The target is a HIRAN domain-containing protein from Pseudomonas.

Target sequence: MSRRPSKLQRVDLPALTGRIRGTTGFGFHVVGESYFQVELRHIRNNMSVAYDNDLEAFIVTEPNNPHDENACAVYIDSFKVGYLPSDAARDYVTQMRGNGVFGESCFQIRAKLTGGFGERPKIGVMLNLPAGPD

Starting nanobody, numbered sequentially along the chain: ELQLVESGGGLVQAGGSLTVSCAASGDSFGELIMGWSRQAPGKERELVAEIRLNGRTKYADTVKGRFTISRDNAKNTLYLQMNSLKPEDTAMYYCAAYEFDYGGSRYVHWGQGTQVTVSG

Computed backbone of the complex, before any changes:
Amino acid sequence: MSRRPSKLQRVDLPALTGRIRGTTGFGFHVVGESYFQVELRHIRNNMSVAYDNDLEAFIVTEPNNPHDENACAVYIDSFKVGYLPSDAARDYVTQMRGNGVFGESCFQIRAKLTGGFGERPKIGVMLNLPAGPD
Amino acid sequence: ELQLVESGGGLVQAGGSLTVSCAASGDSFGELIMGWSRQAPGKERELVAEIRLNGRTKYADTVKGRFTISRDNAKNTLYLQMNSLKPEDTAMYYCAAYEFDYGGSRYVHWGQGTQVTVSG
Repeated sequence: MSRRPSKLQRVDLPALTGRIRGTTGFGFHVVGESYFQVELRHIRNNMSVAYDNDLEAFIVTEPNNPHDENACAVYIDSFKVGYLPSDAARDYVTQMRGNGVFGESCFQIRAKLTGGFGERPKIGVMLNLPAGPD
Repeated sequence: ELQLVESGGGLVQAGGSLTVSCAASGDSFGELIMGWSRQAPGKERELVAEIRLNGRTKYADTVKGRFTISRDNAKNTLYLQMNSLKPEDTAMYYCAAYEFDYGGSRYVHWGQGTQVTVSG
């Protein structure tokens, strides 16, 4: 994990590779959001009038990540907000290679924010994909 | 909702040239991998050409060197320039737009098709 930044840091994303056809529901939980709460609060505070609005998100592979070559970061509004769970990231990378997508890629998907108040003080991120197994 | 409408098909003599076009509406054209497929009577639909967002192209062996796929993201339009046409190129030509299902399979949005008939 990189150090938590002291200020918001937008990142230039790779060129868009394609779009993931998601589901109507938002069942897929992003992980690592605890490290990106400054970013997530900023995103929520700058959302329009509807908190449950469908947000544009991007899955960006990190093939040069020194800790996990299969790491897949999730971005909203040019901020990193988390990662795919390790098993899901490995499966994602493997299947994208099987479909001719090699190296660093950037795929559009939809997301929504959860929690961040009351008994769920941290903001979470859900993608419009089915919940993972187990 | 994405809509794909092909045009420009018709009758052309062998050795001739023709351009077919596909106008896209409803979704962002520039976010999709695009392609052309064709289906002759009694045959399975086959990939003709594909263009990725970075401009990389892929062609069926039967059309390499004769056909050129291109896209104009400002006009939301996909093109197929077909040169040195042969009677074997006679088919219904379909515009395709691709998304990826989670799990890696492609989902394909199809147009209605435009008929190309090569005589002689």

All structures and effects on binding described here were computed, not measured in a laboratory.

## Round 1: L53→W

The substitution L53→W, in the binder's CDR2, was predicted to reduce affinity. Leucine had rested against the target's L16 and T17, whereas the tryptophan variant could not be placed reliably. The larger ring may not have fitted there.

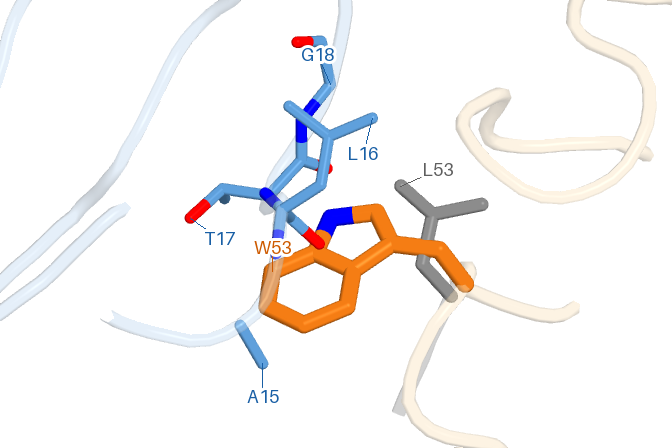
L53→W overlaid on the earlier pose near target L16 and T17, with the old side chain gray, the new one orange and target residues blue. These views use one predicted model apiece and draw its polar contacts as dashes; the text counts only contacts that most of the models share.

## Round 2: L32→Q

In CDR1, L32→Q was modelled as unfavorable for binding. Leucine had packed against the target's R19, and glutamine left the binding position uncertain. Arginine has a hydrocarbon stem beneath its charged tip, which may prefer a nonpolar neighbor.

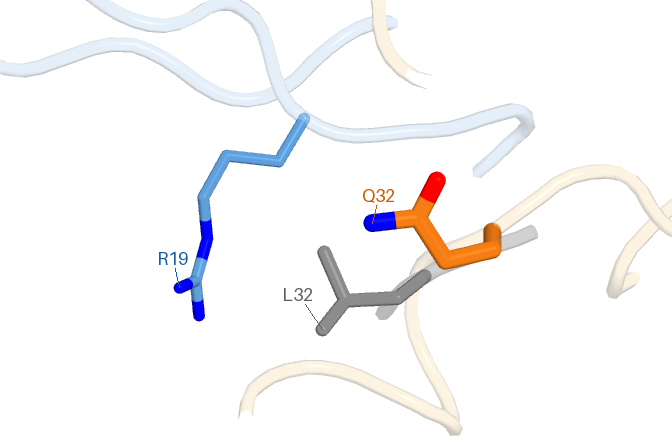
L32→Q beside target R19.

## Round 3: G104→S

Predicted affinity after G104→S, in CDR3, stood below that of the starting design. The glycine backbone had hydrogen-bonded to the target's Q95, but no dependable complex emerged with serine. Glycine allows backbone shapes that other residues resist, and this loop may have needed one.

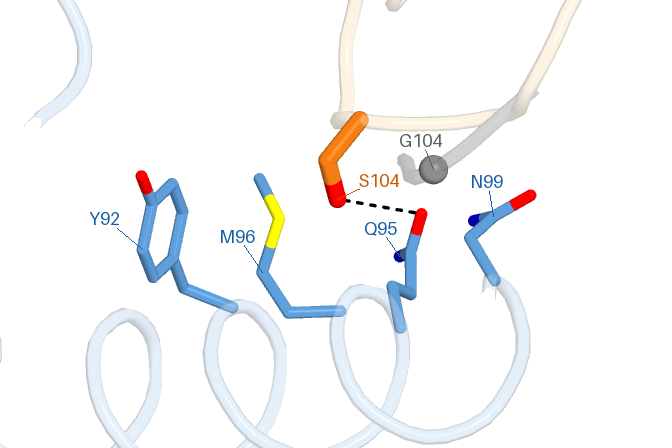
G104→S near target Y92, Q95, M96 and N99.

## Round 4: G104→L

After G104→L, the nanobody was expected to bind more loosely. Its placement was unclear, and so was the fate of the bond to target Q95. With both serine and leucine faring poorly, the trouble may have been having a side chain at all.

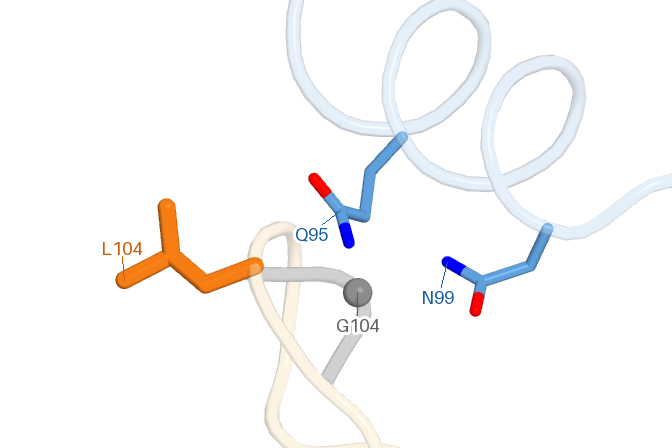
G104→L near target Q95 and N99.

## Round 5: Y102→F

The CDR3 substitution Y102→F was predicted to enhance affinity, giving a new best design so far. Phenylalanine kept tyrosine's contacts with the target's Y92 and L129 and added I20. Shedding the hydroxyl probably suited this largely hydrophobic patch, since burying a polar group without a partner is costly.

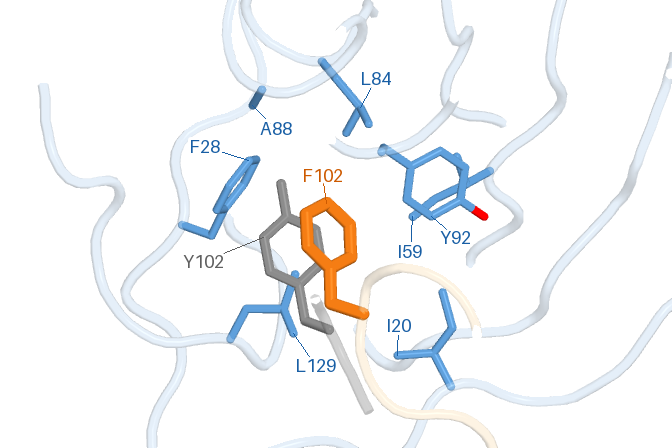
Y102→F among target I20, F28, L84, Y92 and L129.

## Round 6: E31→Y, D101→T and S105→T

Together, E31→Y, D101→T and S105→T were modelled as favorable and were carried forward. In CDR1, E31 had touched the target's L16 and formed a salt bridge with R19, but sat near the like charge of target E56. Tyrosine packed against the target's L16, R19, E56 and Q108, hydrogen-bonded to E56, and paired backbones with R19. Nearby, binder D27 lost its salt bridge to R19, while binder S28 gained contact with that arginine.

In CDR3, positions 101 and 105 only grazed the target before and after. Replacing repulsion with packing at 31 is a plausible explanation, though that substitution was not tested alone.

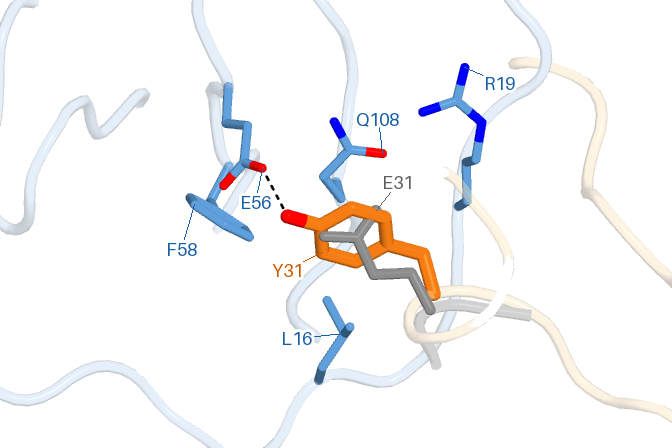
E31→Y among target L16, R19, E56, F58 and Q108.

## Round 7: L32→D, T101→V and G104→E

With L32→D, T101→V and G104→E, predicted affinity fell far below that of the best design so far, and no reliable binding mode appeared. L32 had leaned on target R19, while T101 had brushed the target's I20 and M96, and G104 its M96 and N99. Positions 32 and 104 had already proved sensitive, but the blame cannot be divided.

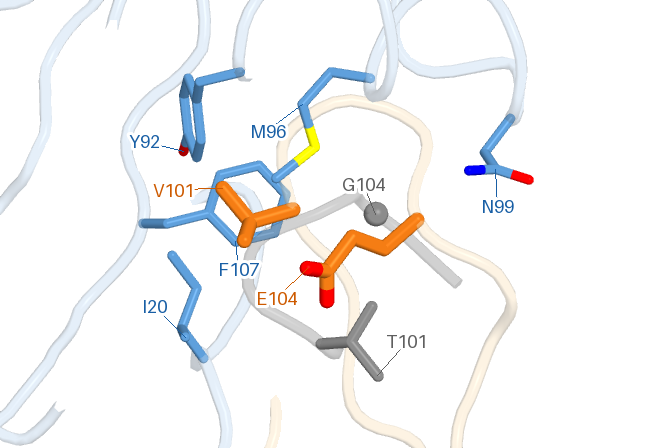
G104→E and T101→V overlaid on the earlier pose near target I20, M96 and N99.

## Round 8: F102→L

After F102→L, the nanobody was expected to bind far more loosely. Phenylalanine had by now been contacting the target's I20, F28, L84, Y92 and L129. With leucine the binder sat differently, exchanging target I20 and L84 for A88 and D91. The patch seemed to need a broad, flat ring as well as hydrophobicity.

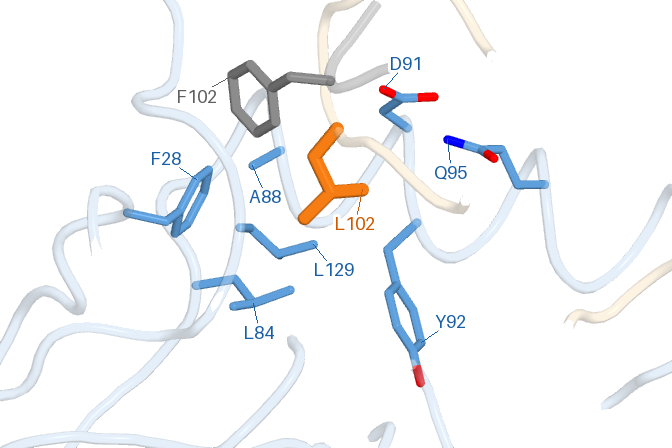
F102→L near target F28, A88, D91, Y92 and L129, with the old binder overlaid on the new pose.

## Round 9: L32→D, F100→V and F102→M

The combination of L32→D, F100→V and F102→M was predicted to reduce affinity sharply, leaving no trustworthy complex. It removed the leucine against target R19, the ring against target G18 and F107, and the ring in the patch around target Y92. Any of these losses could have mattered.

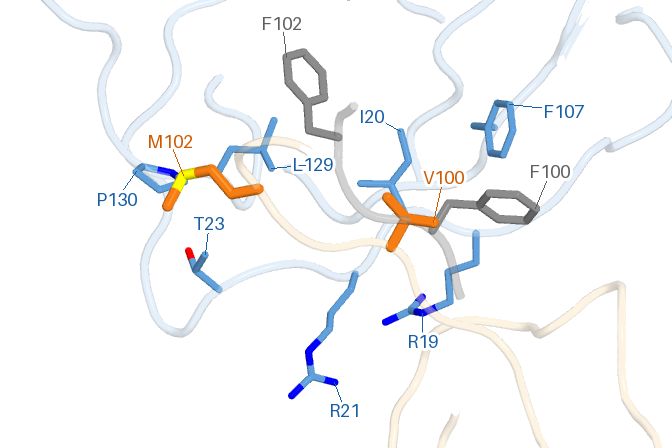
F102→M and F100→V overlaid on the earlier pose near target I20, F107 and L129.

## Round 10: F100→V

On its own, F100→V was modelled as strongly unfavorable. This CDR3 phenylalanine had packed against the target's G18 and F107 while making backbone-to-backbone hydrogen bonds with R19 and R21. The valine variant found no convincing position. Valine has the same backbone groups, so the ring may have been holding them in register.

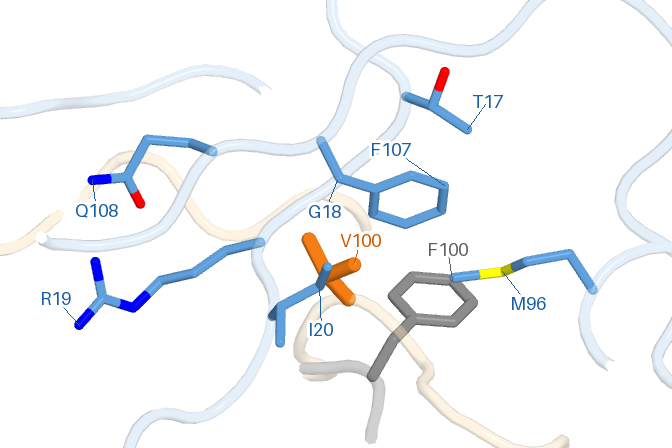
F100→V overlaid on the earlier pose near target G18, R19 and F107.

## Round 11: F100→I

Computed affinity after F100→I stood far below that of the best design so far. Again the complex was too uncertain to trace the former contacts with target G18 and F107. Isoleucine is larger than valine, but both branch close to the backbone, and apparently neither could stand in for the ring.

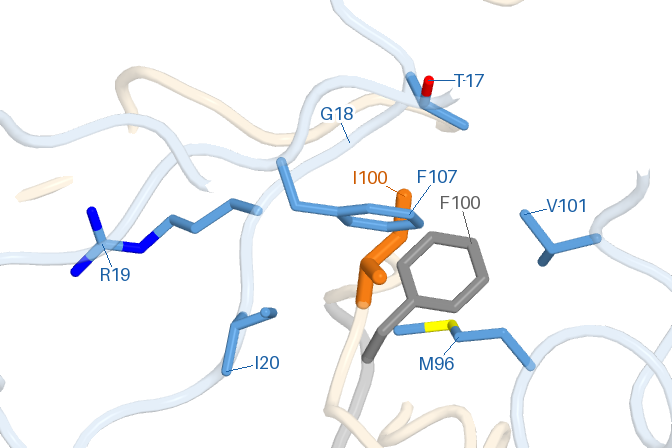
F100→I overlaid on the earlier pose near target G18, M96, V101 and F107.

## Round 12: E99→P

After E99→P, in CDR3, much looser binding was expected. Glutamate had lain against the target's R19 and R21 and formed salt bridges with both, whereas the variant had no clear placement. Proline removes the charge and constrains the backbone, and either could have been responsible.

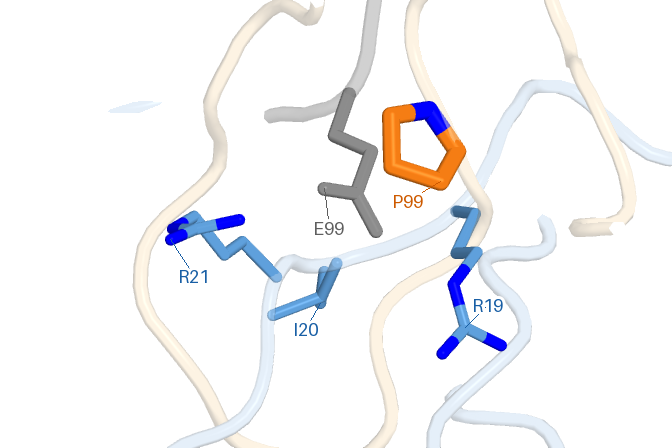
E99→P overlaid on the earlier pose beside target R19, I20 and R21.

## Round 13: G30→R

The CDR1 substitution G30→R was predicted to enhance affinity and was kept. Glycine had only skimmed the target's L16, but arginine reached target E56 and formed a salt bridge, the likely source of the gain. Binder L53 also picked up contact with target G18.

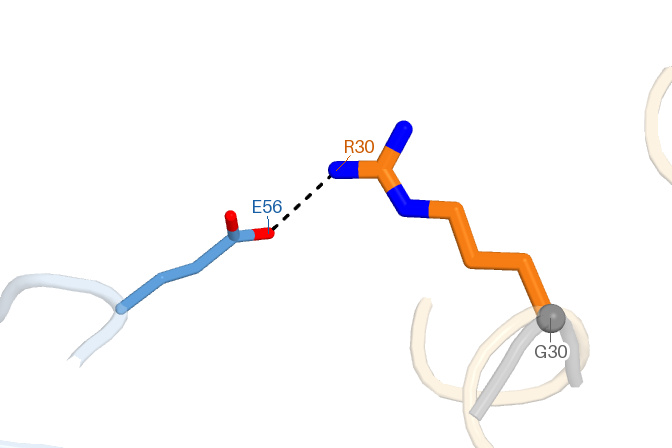
G30→R beside target E56.

## Round 14: L53→W

Tried on the updated design, L53→W was modelled as highly unfavorable. Leucine had been nestled against the target's L16 and G18, and tryptophan again left the binding mode unresolved. As in round 1, excess bulk was a reasonable suspect.

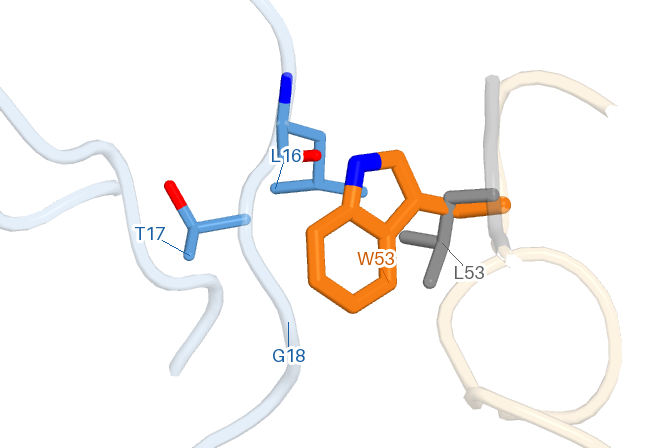
L53→W overlaid on the earlier pose near target L16, T17 and G18.

## Round 15: L32→K

Predicted affinity after L32→K lay far below that of the best design so far, with no credible arrangement of the two proteins. Lysine would put a positive charge where leucine had touched target R19. Repulsion may have contributed, but neutral glutamine had also lost ground, suggesting that leucine's nonpolar packing mattered in itself.

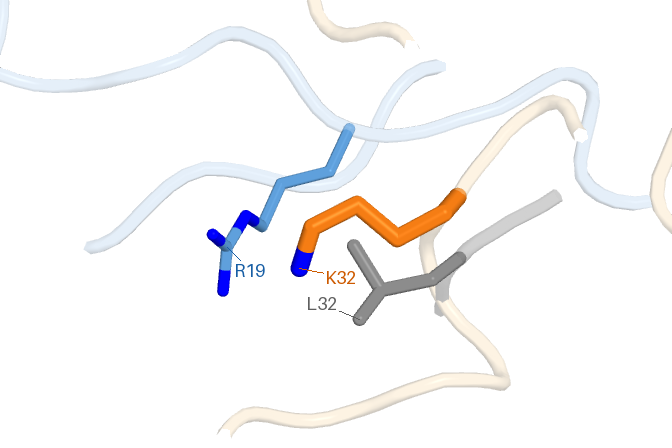
L32→K beside target R19.

## Round 16: Y31→F

After Y31→F, the nanobody was expected to bind about as before, so tyrosine stayed. Phenylalanine retained the packing against the target's L16, R19, E56, F58 and Q108, without the hydrogen bond to E56 or the backbone bond to R19. Binder L53 also lost contact with target G18, and binder F102 with target L84. The ring seemed to matter more than the hydrogen bonds.

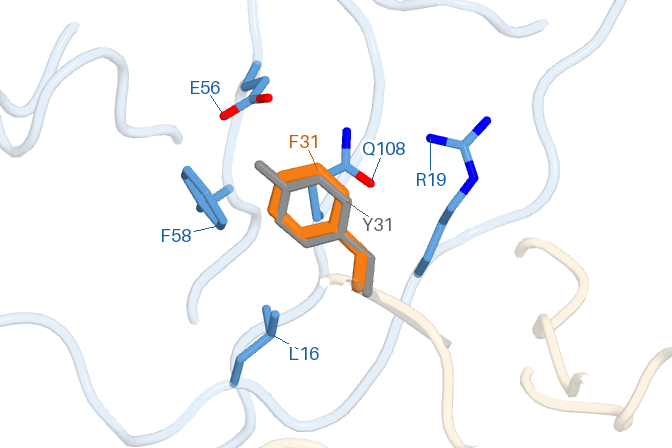
Y31→F among target L16, R19, E56, F58 and Q108.

## Round 17: E99→Q

The substitution E99→Q was predicted to reduce affinity greatly, and the binder could no longer be positioned with confidence. Glutamine has nearly the shape of glutamate but cannot form its salt bridges to the target's R19 and R21. Together with the proline result, this pointed to the negative charge as the key feature.

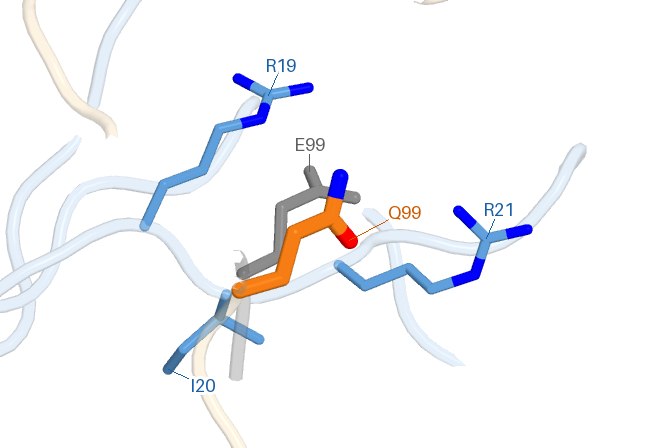
E99→Q overlaid on the earlier pose beside target R19, I20 and R21.

## Round 18: Y31→F, R52→P and R56→S

Together, Y31→F, R52→P and R56→S were modelled as favorable and were kept. F31 again preserved the ring's packing while giving up the hydrogen bonds to target R19 and E56. The binder's positions 52 and 56, in CDR2, made no consistent contact with the target before or after. Since Y31→F alone had been neutral, the gain probably involved one or both CDR2 substitutions, but the contacts do not explain it.

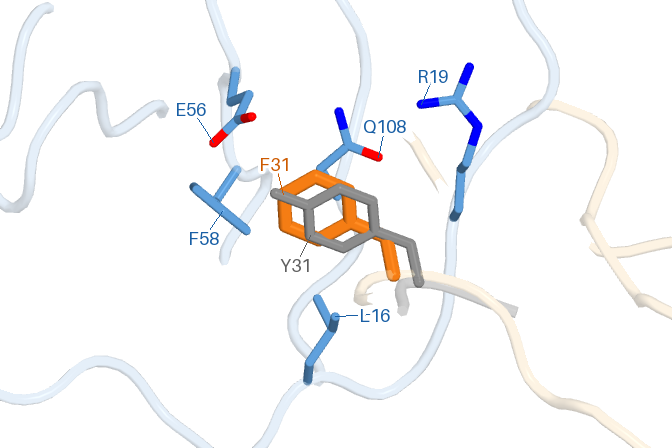
Y31→F with target L16, R19, E56, F58 and Q108 around it.

## The final design and what the target favors

The design from round 18 was the best overall, with a confidently modelled interface and far better predicted binding than the start. It carried G30→R, E31→F, R52→P, R56→S, D101→T, Y102→F and S105→T.

Final sequence: ELQLVESGGGLVQAGGSLTVSCAASGDSFRFLIMGWSRQAPGKERELVAEIPLNGSTKYADTVKGRFTISRDNAKNTLYLQMNSLKPEDTAMYYCAAYEFTFGGTRYVHWGQGTQVTVSG

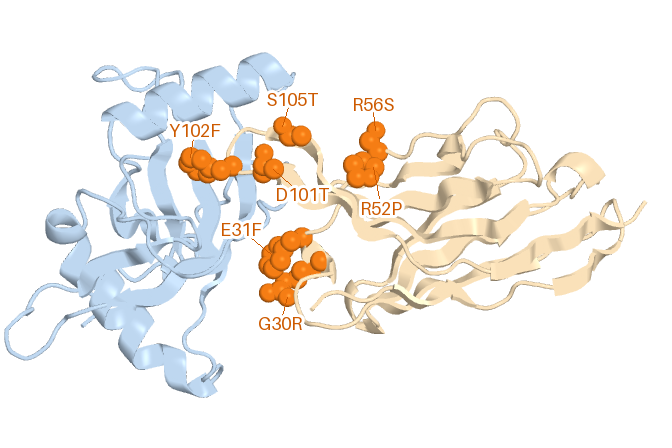
The final complex, with the target pale blue, the binder pale orange and side chains that differ from the start as orange spheres.

The predictions favor a binder built around the target's R19 and R21, with a negative charge at binder position 99 bridging both arginines and a leucine at 32 lying against R19. They also favor aromatic rings at three binder positions: phenylalanine at 100 against target G18 and F107, phenylalanine at 102 in the patch formed by target I20, L84, Y92 and L129, and phenylalanine or tyrosine at 31 against target L16 and F58. An arginine at binder position 30 adds a partner for the target's E56.

The same predictions argue against smaller aliphatic residues at binder positions 100 and 102, loss of the charge at 99, and polar or charged residues at 32. They prefer leucine to bulky tryptophan at 53, and glycine at 104 to every side chain tried there.